# Changing an antibody Fv against a Vibrio OB domain protein

The target was a transport-associated OB type 2 domain-containing protein from Vibrio.

Target sequence: MPSFPKTSHSWTVISPRLGLKVIDKSLLEAKQTGVPHDIWNDLFPNLTLETGEKITWSALSINNEEKSIVIEVTKSGRARVNHLPISSNLNIGDTIAFYFGDGLIKIFEWQ

Starting heavy chain (HC) and light chain (LC), each numbered sequentially: VH: QITLKESGPTLVKPTQTLTLTCTFSGFSLNSYVIEISWIRQPPGKALEWLASINKRDIKYYNPSLKSRLTVTKDTSKNQVVLTMTNMDPVDTATYYCARIYGFIIDYWGQGTLVTVSS VL: DIQMTQSPSSLSTSVGDRVTITCRASQDIVFLLAWYQQKPGKAPKLLIYDASKLQSGVASRFSGSGSGTDFTFTISSLQPEDVATYFCQQYLFWPYTFGQGTKLEIK

A model of the two together, with the target as the first chain:
Amino acid sequence: MPSFPKTSHSWTVISPRLGLKVIDKSLLEAKQTGVPHDIWNDLFPNLTLETGEKITWSALSINNEEKSIVIEVTKSGRARVNHLPISSNLNIGDTIAFYFGDGLIKIFEWQ
Amino acid sequence: QITLKESGPTLVKPTQTLTLTCTFSGFSLNSYVIEISWIRQPPGKALEWLASINKRDIKYYNPSLKSRLTVTKDTSKNQVVLTMTNMDPVDTATYYCARIYGFIIDYWGQGTLVTVSS
Amino acid sequence: DIQMTQSPSSLSTSVGDRVTITCRASQDIVFLLAWYQQKPGKAPKLLIYDASKLQSGVASRFSGSGSGTDFTFTISSLQPEDVATYFCQQYLFWPYTFGQGTKLEIK
Repeated sequence: MPSFPKTSHSWTVISPRLGLKVIDKSLLEAKQTGVPHDIWNDLFPNLTLETGEKITWSALSINNEEKSIVIEVTKSGRARVNHLPISSNLNIGDTIAFYFGDGLIKIFEWQ
Repeated sequence: QITLKESGPTLVKPTQTLTLTCTFSGFSLNSYVIEISWIRQPPGKALEWLASINKRDIKYYNPSLKSRLTVTKDTSKNQVVLTMTNMDPVDTATYYCARIYGFIIDYWGQGTLVTVSS
Repeated sequence: DIQMTQSPSSLSTSVGDRVTITCRASQDIVFLLAWYQQKPGKAPKLLIYDASKLQSGVASRFSGSGSGTDFTFTISSLQPEDVATYFCQQYLFWPYTFGQGTKLEIK
């Protein structure tokens, strides 16, 4: 059985669909985050994307505002989430939580 | 005004298949933030979540009942249909359809009592 | 499955009294918990979401608090129309699960 918590790069998966991400420059400024391959199925148990594919989902911001997001596997094979509704007033090094539904990601403060 | 209404038979015999239709208005199933869900409440017992469906036809089933449940939708009619096979007297309950917004159930139908008895 | 345990199972008190109902989750659910009111013969109504946020159109005498595994629902001054069953629900873990309910009556 999978063991949690599971850490990969700046992510910590604390249970299926629930991941903590340490805020870095890419997340704060470019509104995007990579998703390491070894935790993909933990966060996206019902989503399979082939190389070069993308799909449009939604996210709810910390303020419960809905925005469209793009989940992709690039032609080089990198998995990432783009256009995330991340407030620019957060700080690099802080931790933010993501709950991964199917078609919807909820973003919230972790304490 | 957001409303949901359950329709279907109120009496079924053991082993029969139950089919319930949820008709909703005041919104449509056009965003990932919205799902339609089925929940039941046996007399005097806790509510039990059964199934949900979203705009992309992604379906969720309570694992304890998954082999017996099917949920489908007709977006053009604002309808969602629950099918539950092999009904038993223990399945006697009020069946609700409900709207999920952002993982939270925010509107419920009035419910329909389904009695399973010989 | 996450077990949601409510206390008390029933409560009888007077108009104007402060009412407190608790809900305990068998695992840490952060704050992904809702409170519902269900009057006899009626559908449930959402009162509180994310443990402490008041749903639009809900009276301010209703409130919620807590995080982790222990949550509290409060009616600051009981009104006659608050006679109902109240129950909690977690929505962090699959499947979503409900407390067994607390029946509130007026003496």

All structures and binding outcomes here were predicted by computation, and none came from an assay.

## The heavy-chain loops and LC CDR3

Round 1 combined HC N54E in CDR2 with HC F103I in CDR3, and the prediction suggested far poorer binding. HC N54 had hydrogen-bonded to the backbone of target D102, while HC F103 had rested against target Y99, G101, L104 and K106. The variant could not be placed reliably on the target. An acid near target D102 and the loss of an aromatic ring were both plausible costs, but they could not be separated. The starting design remained the incumbent, the best so far.

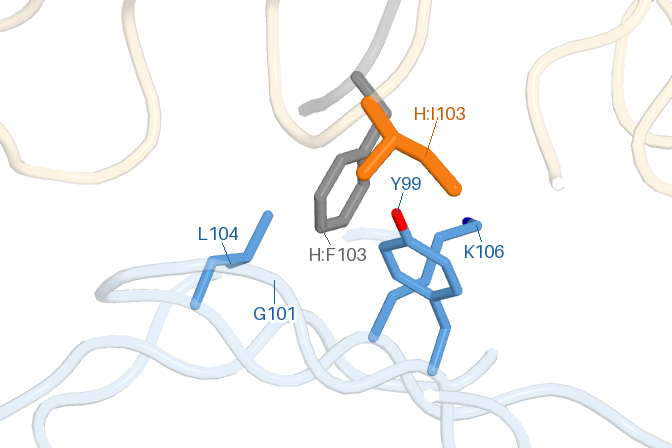
HC F103I near target Y99, G101, L104 and K106, with the old side chain gray, the new one orange and target residues blue. Throughout, dashed lines are the polar contacts of just the one model drawn; some don't hold up in repeat predictions, and the text doesn't count them.

Round 2 tried LC F93Y in CDR3, and the variant was predicted to bind about as strongly as the incumbent. Tyrosine preserved the ring's contact with target S15 and added a hydrogen bond to it. Such a bond may only replace one made to water, which could explain the lack of benefit. The change was not kept.

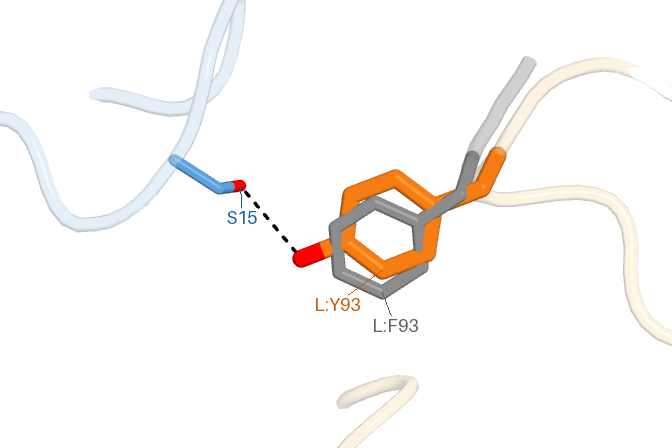
LC F93Y beside target S15.

Round 3 paired LC F93Y with LC I29V in CDR1, and the computed verdict was a gain. LC Y93 lay against target P16 as well as S15. Neither residue at LC 29 made steady target contact, but neighbouring LC V30 gained contacts with target I14 and L18, and HC Y101 reached target L60. Since LC F93Y alone had been neutral, the comparison pointed to LC I29V, at least alongside the tyrosine. The smaller side chain perhaps let its loop settle differently. Both changes entered the incumbent.

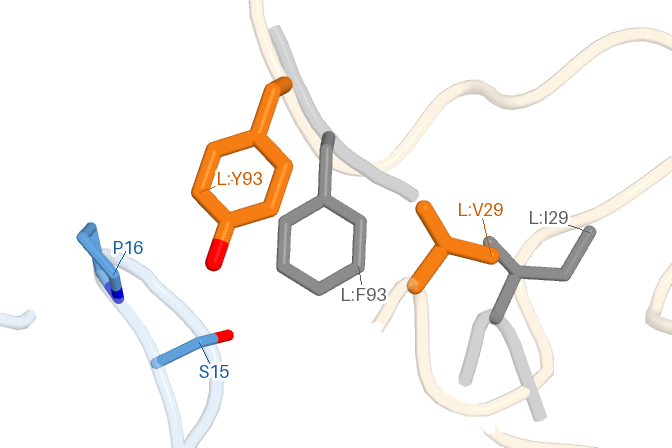
LC F93Y and LC I29V, with target S15 and P16.

## Around target D102, E66 and S58

Round 4 made HC Y60H in CDR2, and by the model's reckoning it gave a stronger binder. Histidine, like tyrosine, touched target D102 and hydrogen-bonded to it. Elsewhere, the backbone of HC G102 bonded to target K106 and LC W94 met target R17, while the HC N54 bond to target D102 and a salt bridge from LC D50 to target K106 disappeared. A smaller polar ring may have suited the aspartate better, though this exchange of contacts offered no clear explanation. The change was carried forward.

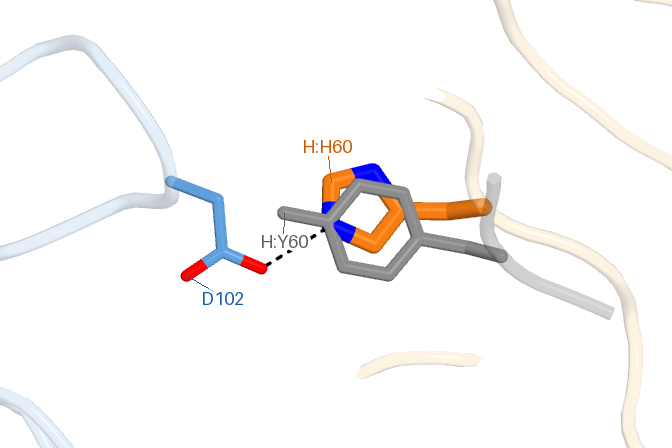
HC Y60H beside target D102.

Round 5 joined HC V33M in CDR1 with LC D50Y in CDR2, and predicted binding suffered greatly. HC V33 had fitted against target L60, E66 and L104, and LC D50 against target F108. No dependable pose emerged for the variant. Both replacements were larger and might have crowded the interface, but neither could be blamed individually. The incumbent stood.

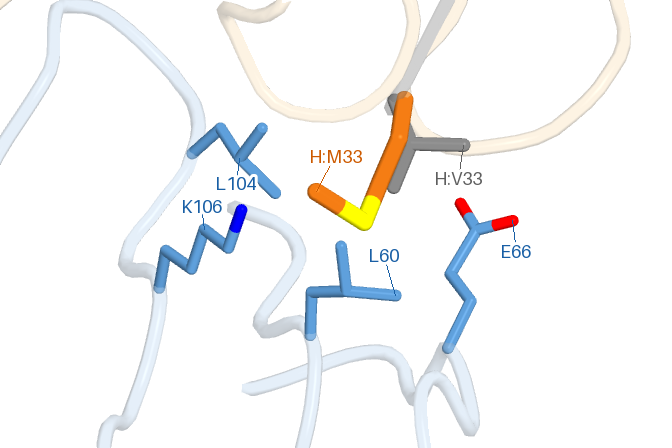
HC V33M, overlaid on the earlier design's pose, with target L60, E66, L104 and K106.

Round 6 introduced HC Y32D in CDR1, which was expected to leave the antibody binding more tightly. In the incumbent, the tyrosine had leaned on target S58 and used its backbone to bond to target E66. Aspartate hydrogen-bonded to both the side chain and backbone of target S58 and also touched target G103. HC N54 recovered its bond to target D102, and HC R56 settled against target W57. A short carboxylate seemed well matched to the donors that the serine offered. This variant became the incumbent.

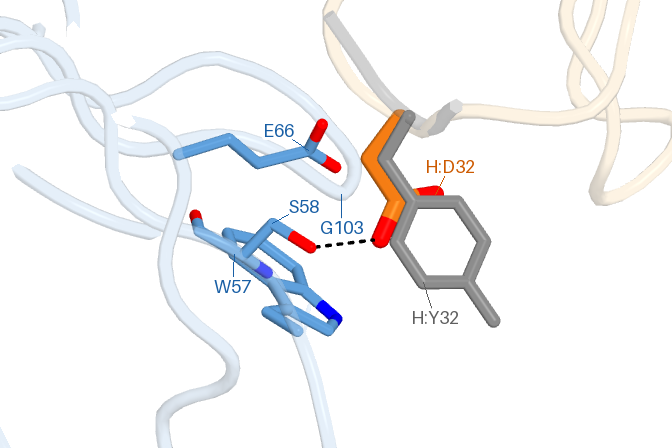
HC Y32D with target W57, S58, E66 and G103.

Round 7 tested HC R56K in CDR2, and modelling suggested roughly unchanged binding. Arginine had bonded to the backbone of target T56 and lain against target W57 and G103, whereas lysine only grazed T56. HC D32, V33 and N54 also lost interactions. The contacts did not explain why these losses cost so little. The incumbent kept its arginine.

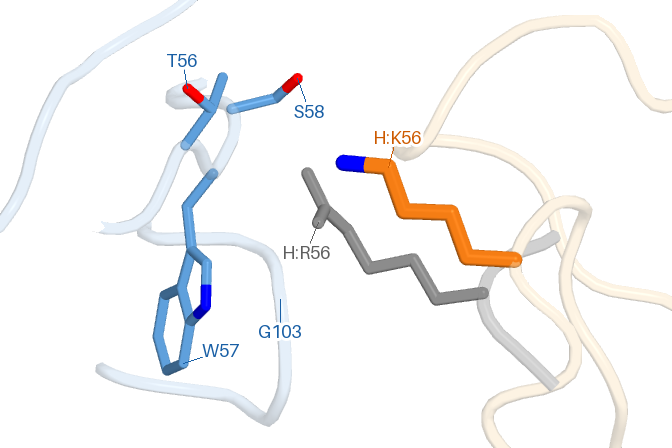
HC R56K with target T56, W57, S58 and G103.

## Target Y99 to W110 and the R17 loop

Round 8 combined HC F103L with LC F31M in CDR1, and the variant was predicted to bind much less strongly. Leucine held on to target Y99 and K106 but missed G101 and L104. Methionine retained target F108 but gave up W110. Backbone hydrogen bonds from HC G102 to target K106 and from LC L92 to target Y99 also went. Flat rings probably covered these surfaces better than aliphatic chains, although the cost could not be divided between the changes. Neither was kept.

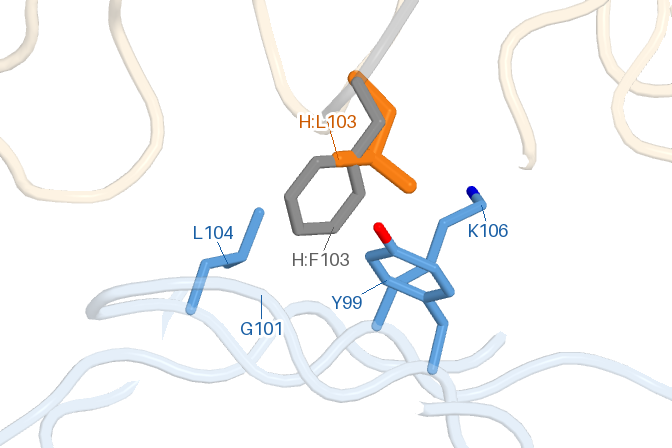
HC F103L with target Y99, G101, L104 and K106.

Round 9 coupled the reversion LC V29I with LC W94K in CDR3, and the computed verdict was a loss. Tryptophan had just brushed target R17, while lysine found no steady partner. LC 29 again made no lasting contact, but LC V30 lost target I14 and LC F31 lost target W110. This fitted the indirect role for valine inferred in round 3, though a positive charge near target R17 could also have hurt. The incumbent was retained.

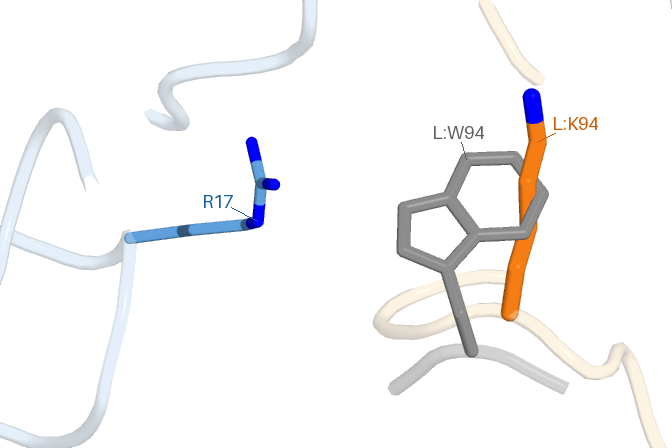
LC W94K near target R17.

Round 10 tried HC F103W alone, which the model judged a far weaker binder than the incumbent. Tryptophan kept target Y99, L104 and K106, and exchanged G101 for I105. The HC G102 bond to target K106 broke, and LC V30 came away from target I14 and L18. Being aromatic was apparently not enough here, and the larger ring may have shifted how the whole antibody sat. The change was dropped.

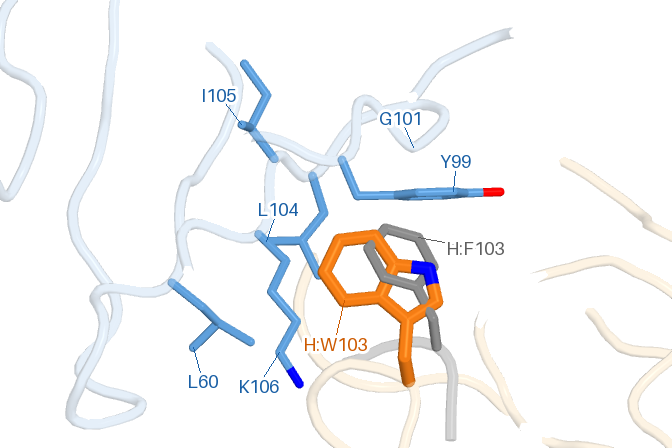
HC F103W with target L60, Y99, G101, L104, I105 and K106.

In round 11 the change was LC F31Y, and predicted binding suffered. Phenylalanine had contacted target F108 and W110. Tyrosine kept F108 but traded W110 for target E109, bonding to its backbone. LC V30 moved from target I14 and L18 to F108, and the HC G102 bond was lost. The new hydrogen bond seemingly did not repay the disturbed hydrophobic packing, and LC F31 stayed.

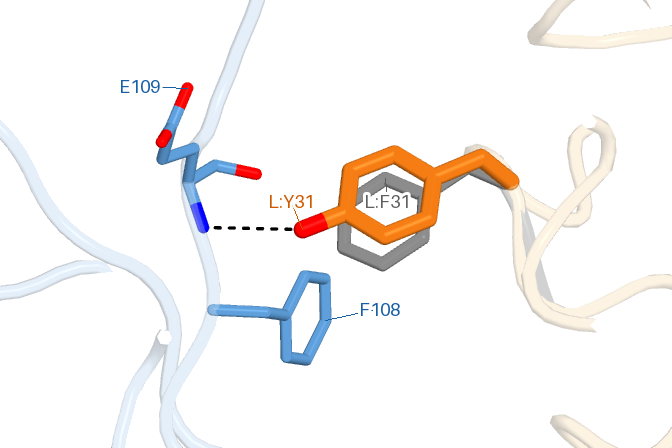
LC F31Y with target F108 and E109, the old binder overlaid on the new pose.

## The target strands bearing Y99, K106 and F108

Round 12 made LC D50I, which was expected to leave the antibody binding about as tightly. Isoleucine sat against target F108 as aspartate had, and LC L32 gained a contact there, while HC G102 lost its bond to target K106. The negative charge at LC 50 therefore appeared dispensable, at least when a hydrophobic group replaced it. The incumbent did not change.

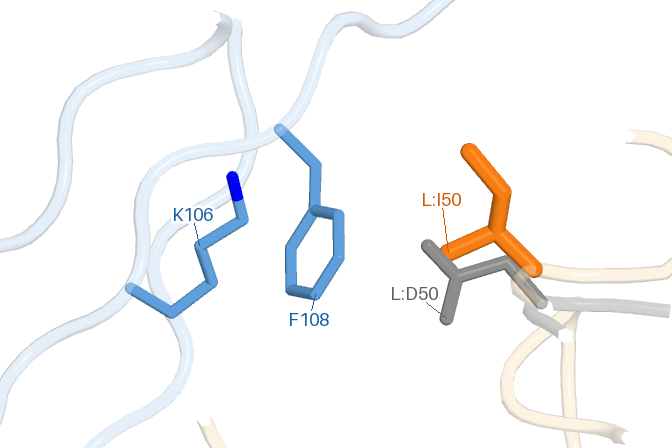
LC D50I with target K106 and F108.

Round 13 tested HC F103R, and the calculation suggested much poorer binding. Arginine touched target Y99 and hydrogen-bonded to it, but abandoned G101, L104 and K106. LC V30 lost target I14 and L18, and LC L32 lost target Y99. A flexible cation was probably ill suited to a site bordered by a leucine and a lysine. The change was discarded.

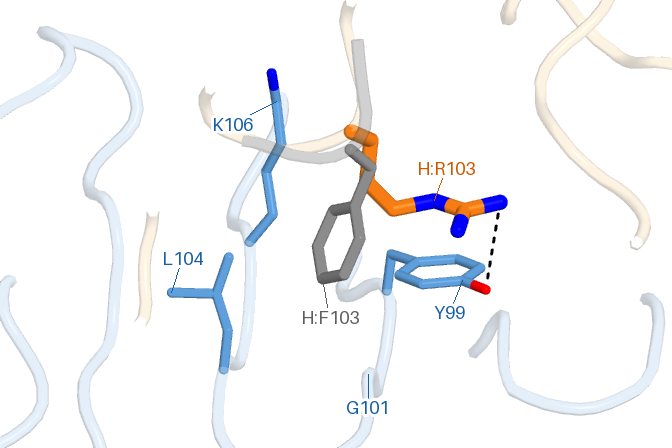
HC F103R with target Y99, G101, L104 and K106.

Round 14 paired HC F103M with LC L92I in CDR3, giving a variant predicted to bind far less strongly. Methionine, like leucine before it, reached target Y99 and K106 but not G101 or L104. LC I92 preserved the backbone bond to target Y99 but lost leucine's packing against target L18 and Y99, perhaps because isoleucine branches closer to the backbone. Either change could have driven the result, and neither was adopted.

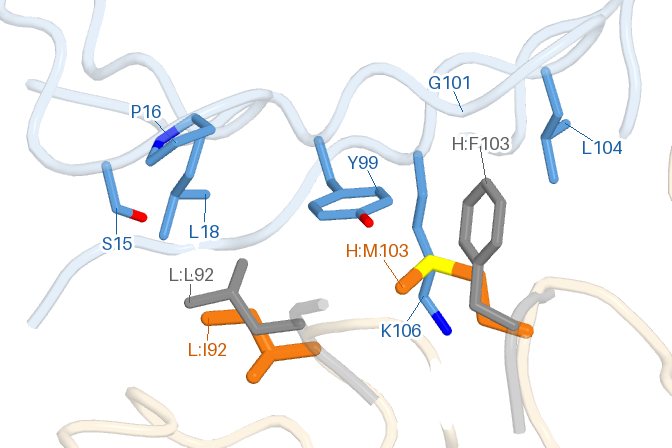
HC F103M and LC L92I with target S15, P16, L18, Y99, G101, L104 and K106.

Round 15 introduced LC D50K, and the computed verdict was a large loss. Aspartate had rested on target F108, whereas lysine only skimmed F108 and E109. The HC G102 bond went too, but round 12 had lost it with no net penalty. Since both an acidic and a neutral residue had been tolerated at LC 50, repulsion from nearby target K106 was a likelier cause. The incumbent kept its aspartate.

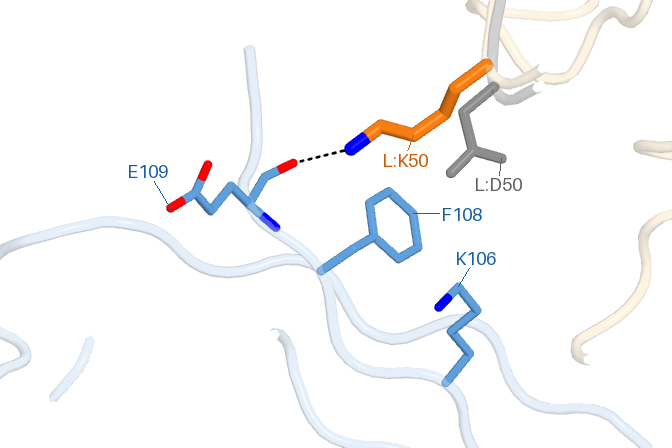
LC D50K with target K106, F108 and E109.

## The CDR1 loops and HC CDR3

Round 16 combined HC D32H with LC F31Y, and by the model's reckoning the variant was a far weaker binder. Histidine lay against target W57 and S58 and bonded to the backbone of target T56, giving up aspartate's hydrogen bonds to S58. LC Y31 again traded target W110 for E109. The setback exceeded that of LC F31Y alone, suggesting that histidine added a cost of its own. Both changes were set aside.

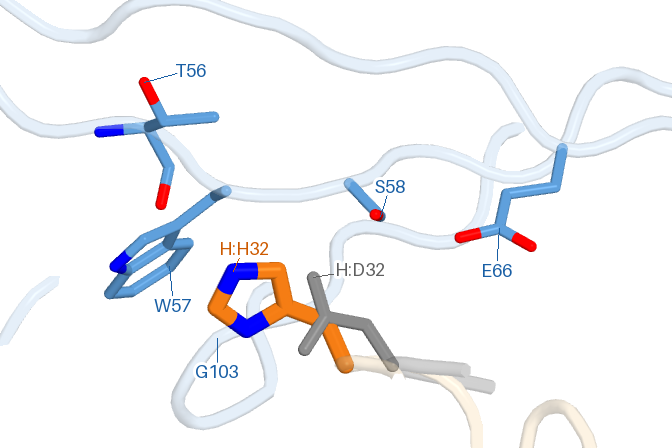
HC D32H with target T56, W57, S58, E66 and G103.

With HC F103N in round 17, predicted binding suffered severely. The variant had no trustworthy pose, so its contacts could not be read. A small polar amide presumably could not replace the ring that had spanned target Y99, G101, L104 and K106. The incumbent held.

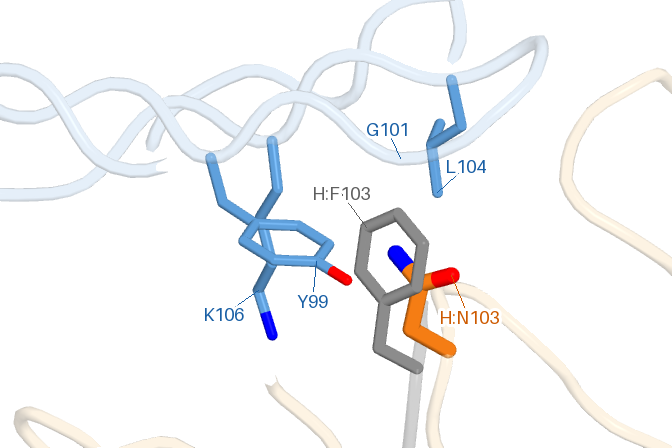
HC F103N with target Y99, G101, L104 and K106.

## The whole interface

The best design overall was the one from round 6, carrying HC Y32D, HC Y60H, LC I29V and LC F93Y. It was predicted to bind far better than the starting design, and its interface was modelled with confidence.

Final sequences: VH: QITLKESGPTLVKPTQTLTLTCTFSGFSLNSDVIEISWIRQPPGKALEWLASINKRDIKHYNPSLKSRLTVTKDTSKNQVVLTMTNMDPVDTATYYCARIYGFIIDYWGQGTLVTVSS VL: DIQMTQSPSSLSTSVGDRVTITCRASQDVVFLLAWYQQKPGKAPKLLIYDASKLQSGVASRFSGSGSGTDFTFTISSLQPEDVATYFCQQYLYWPYTFGQGTKLEIK

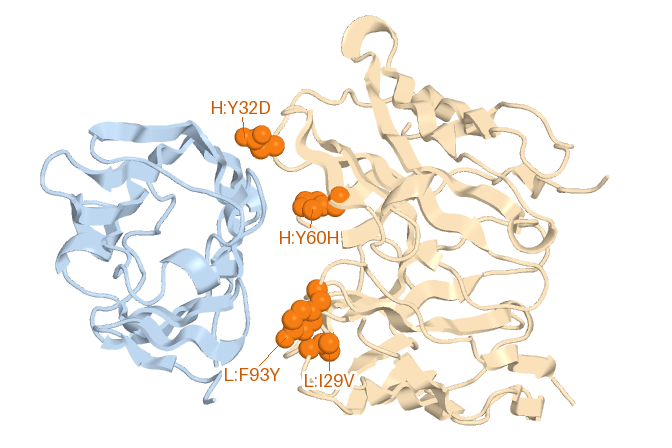
The final complex, with the target pale blue, the binder pale orange and the side chains from HC Y32D, HC Y60H, LC I29V and LC F93Y as orange spheres.

The predictions most clearly favored phenylalanine at HC 103, set against target Y99, G101, L104 and K106. Tryptophan, arginine and asparagine each fared far worse alone, and isoleucine, leucine and methionine did so in paired changes. On the polar side of the interface, the predictions favored compact hydrogen-bonding groups: aspartate at HC 32 for target S58, and histidine at HC 60 for target D102.

In the light chain, they favored hydrophobic coverage, with LC F31 on target F108 and W110, and LC V30 on target I14 and L18, apparently helped by valine at LC 29. LC L92 and HC V33 also supplied packing, but were changed only in pairs, so their individual needs stayed uncertain. There was more latitude at HC 56 for arginine or lysine, at LC 93 for phenylalanine or tyrosine, and at LC 50 for aspartate or isoleucine.

The predictions argued against lysine at LC 50, against altering the size or polarity of HC 103, and against trading well-fitted hydrophobic packing for an extra hydrogen bond.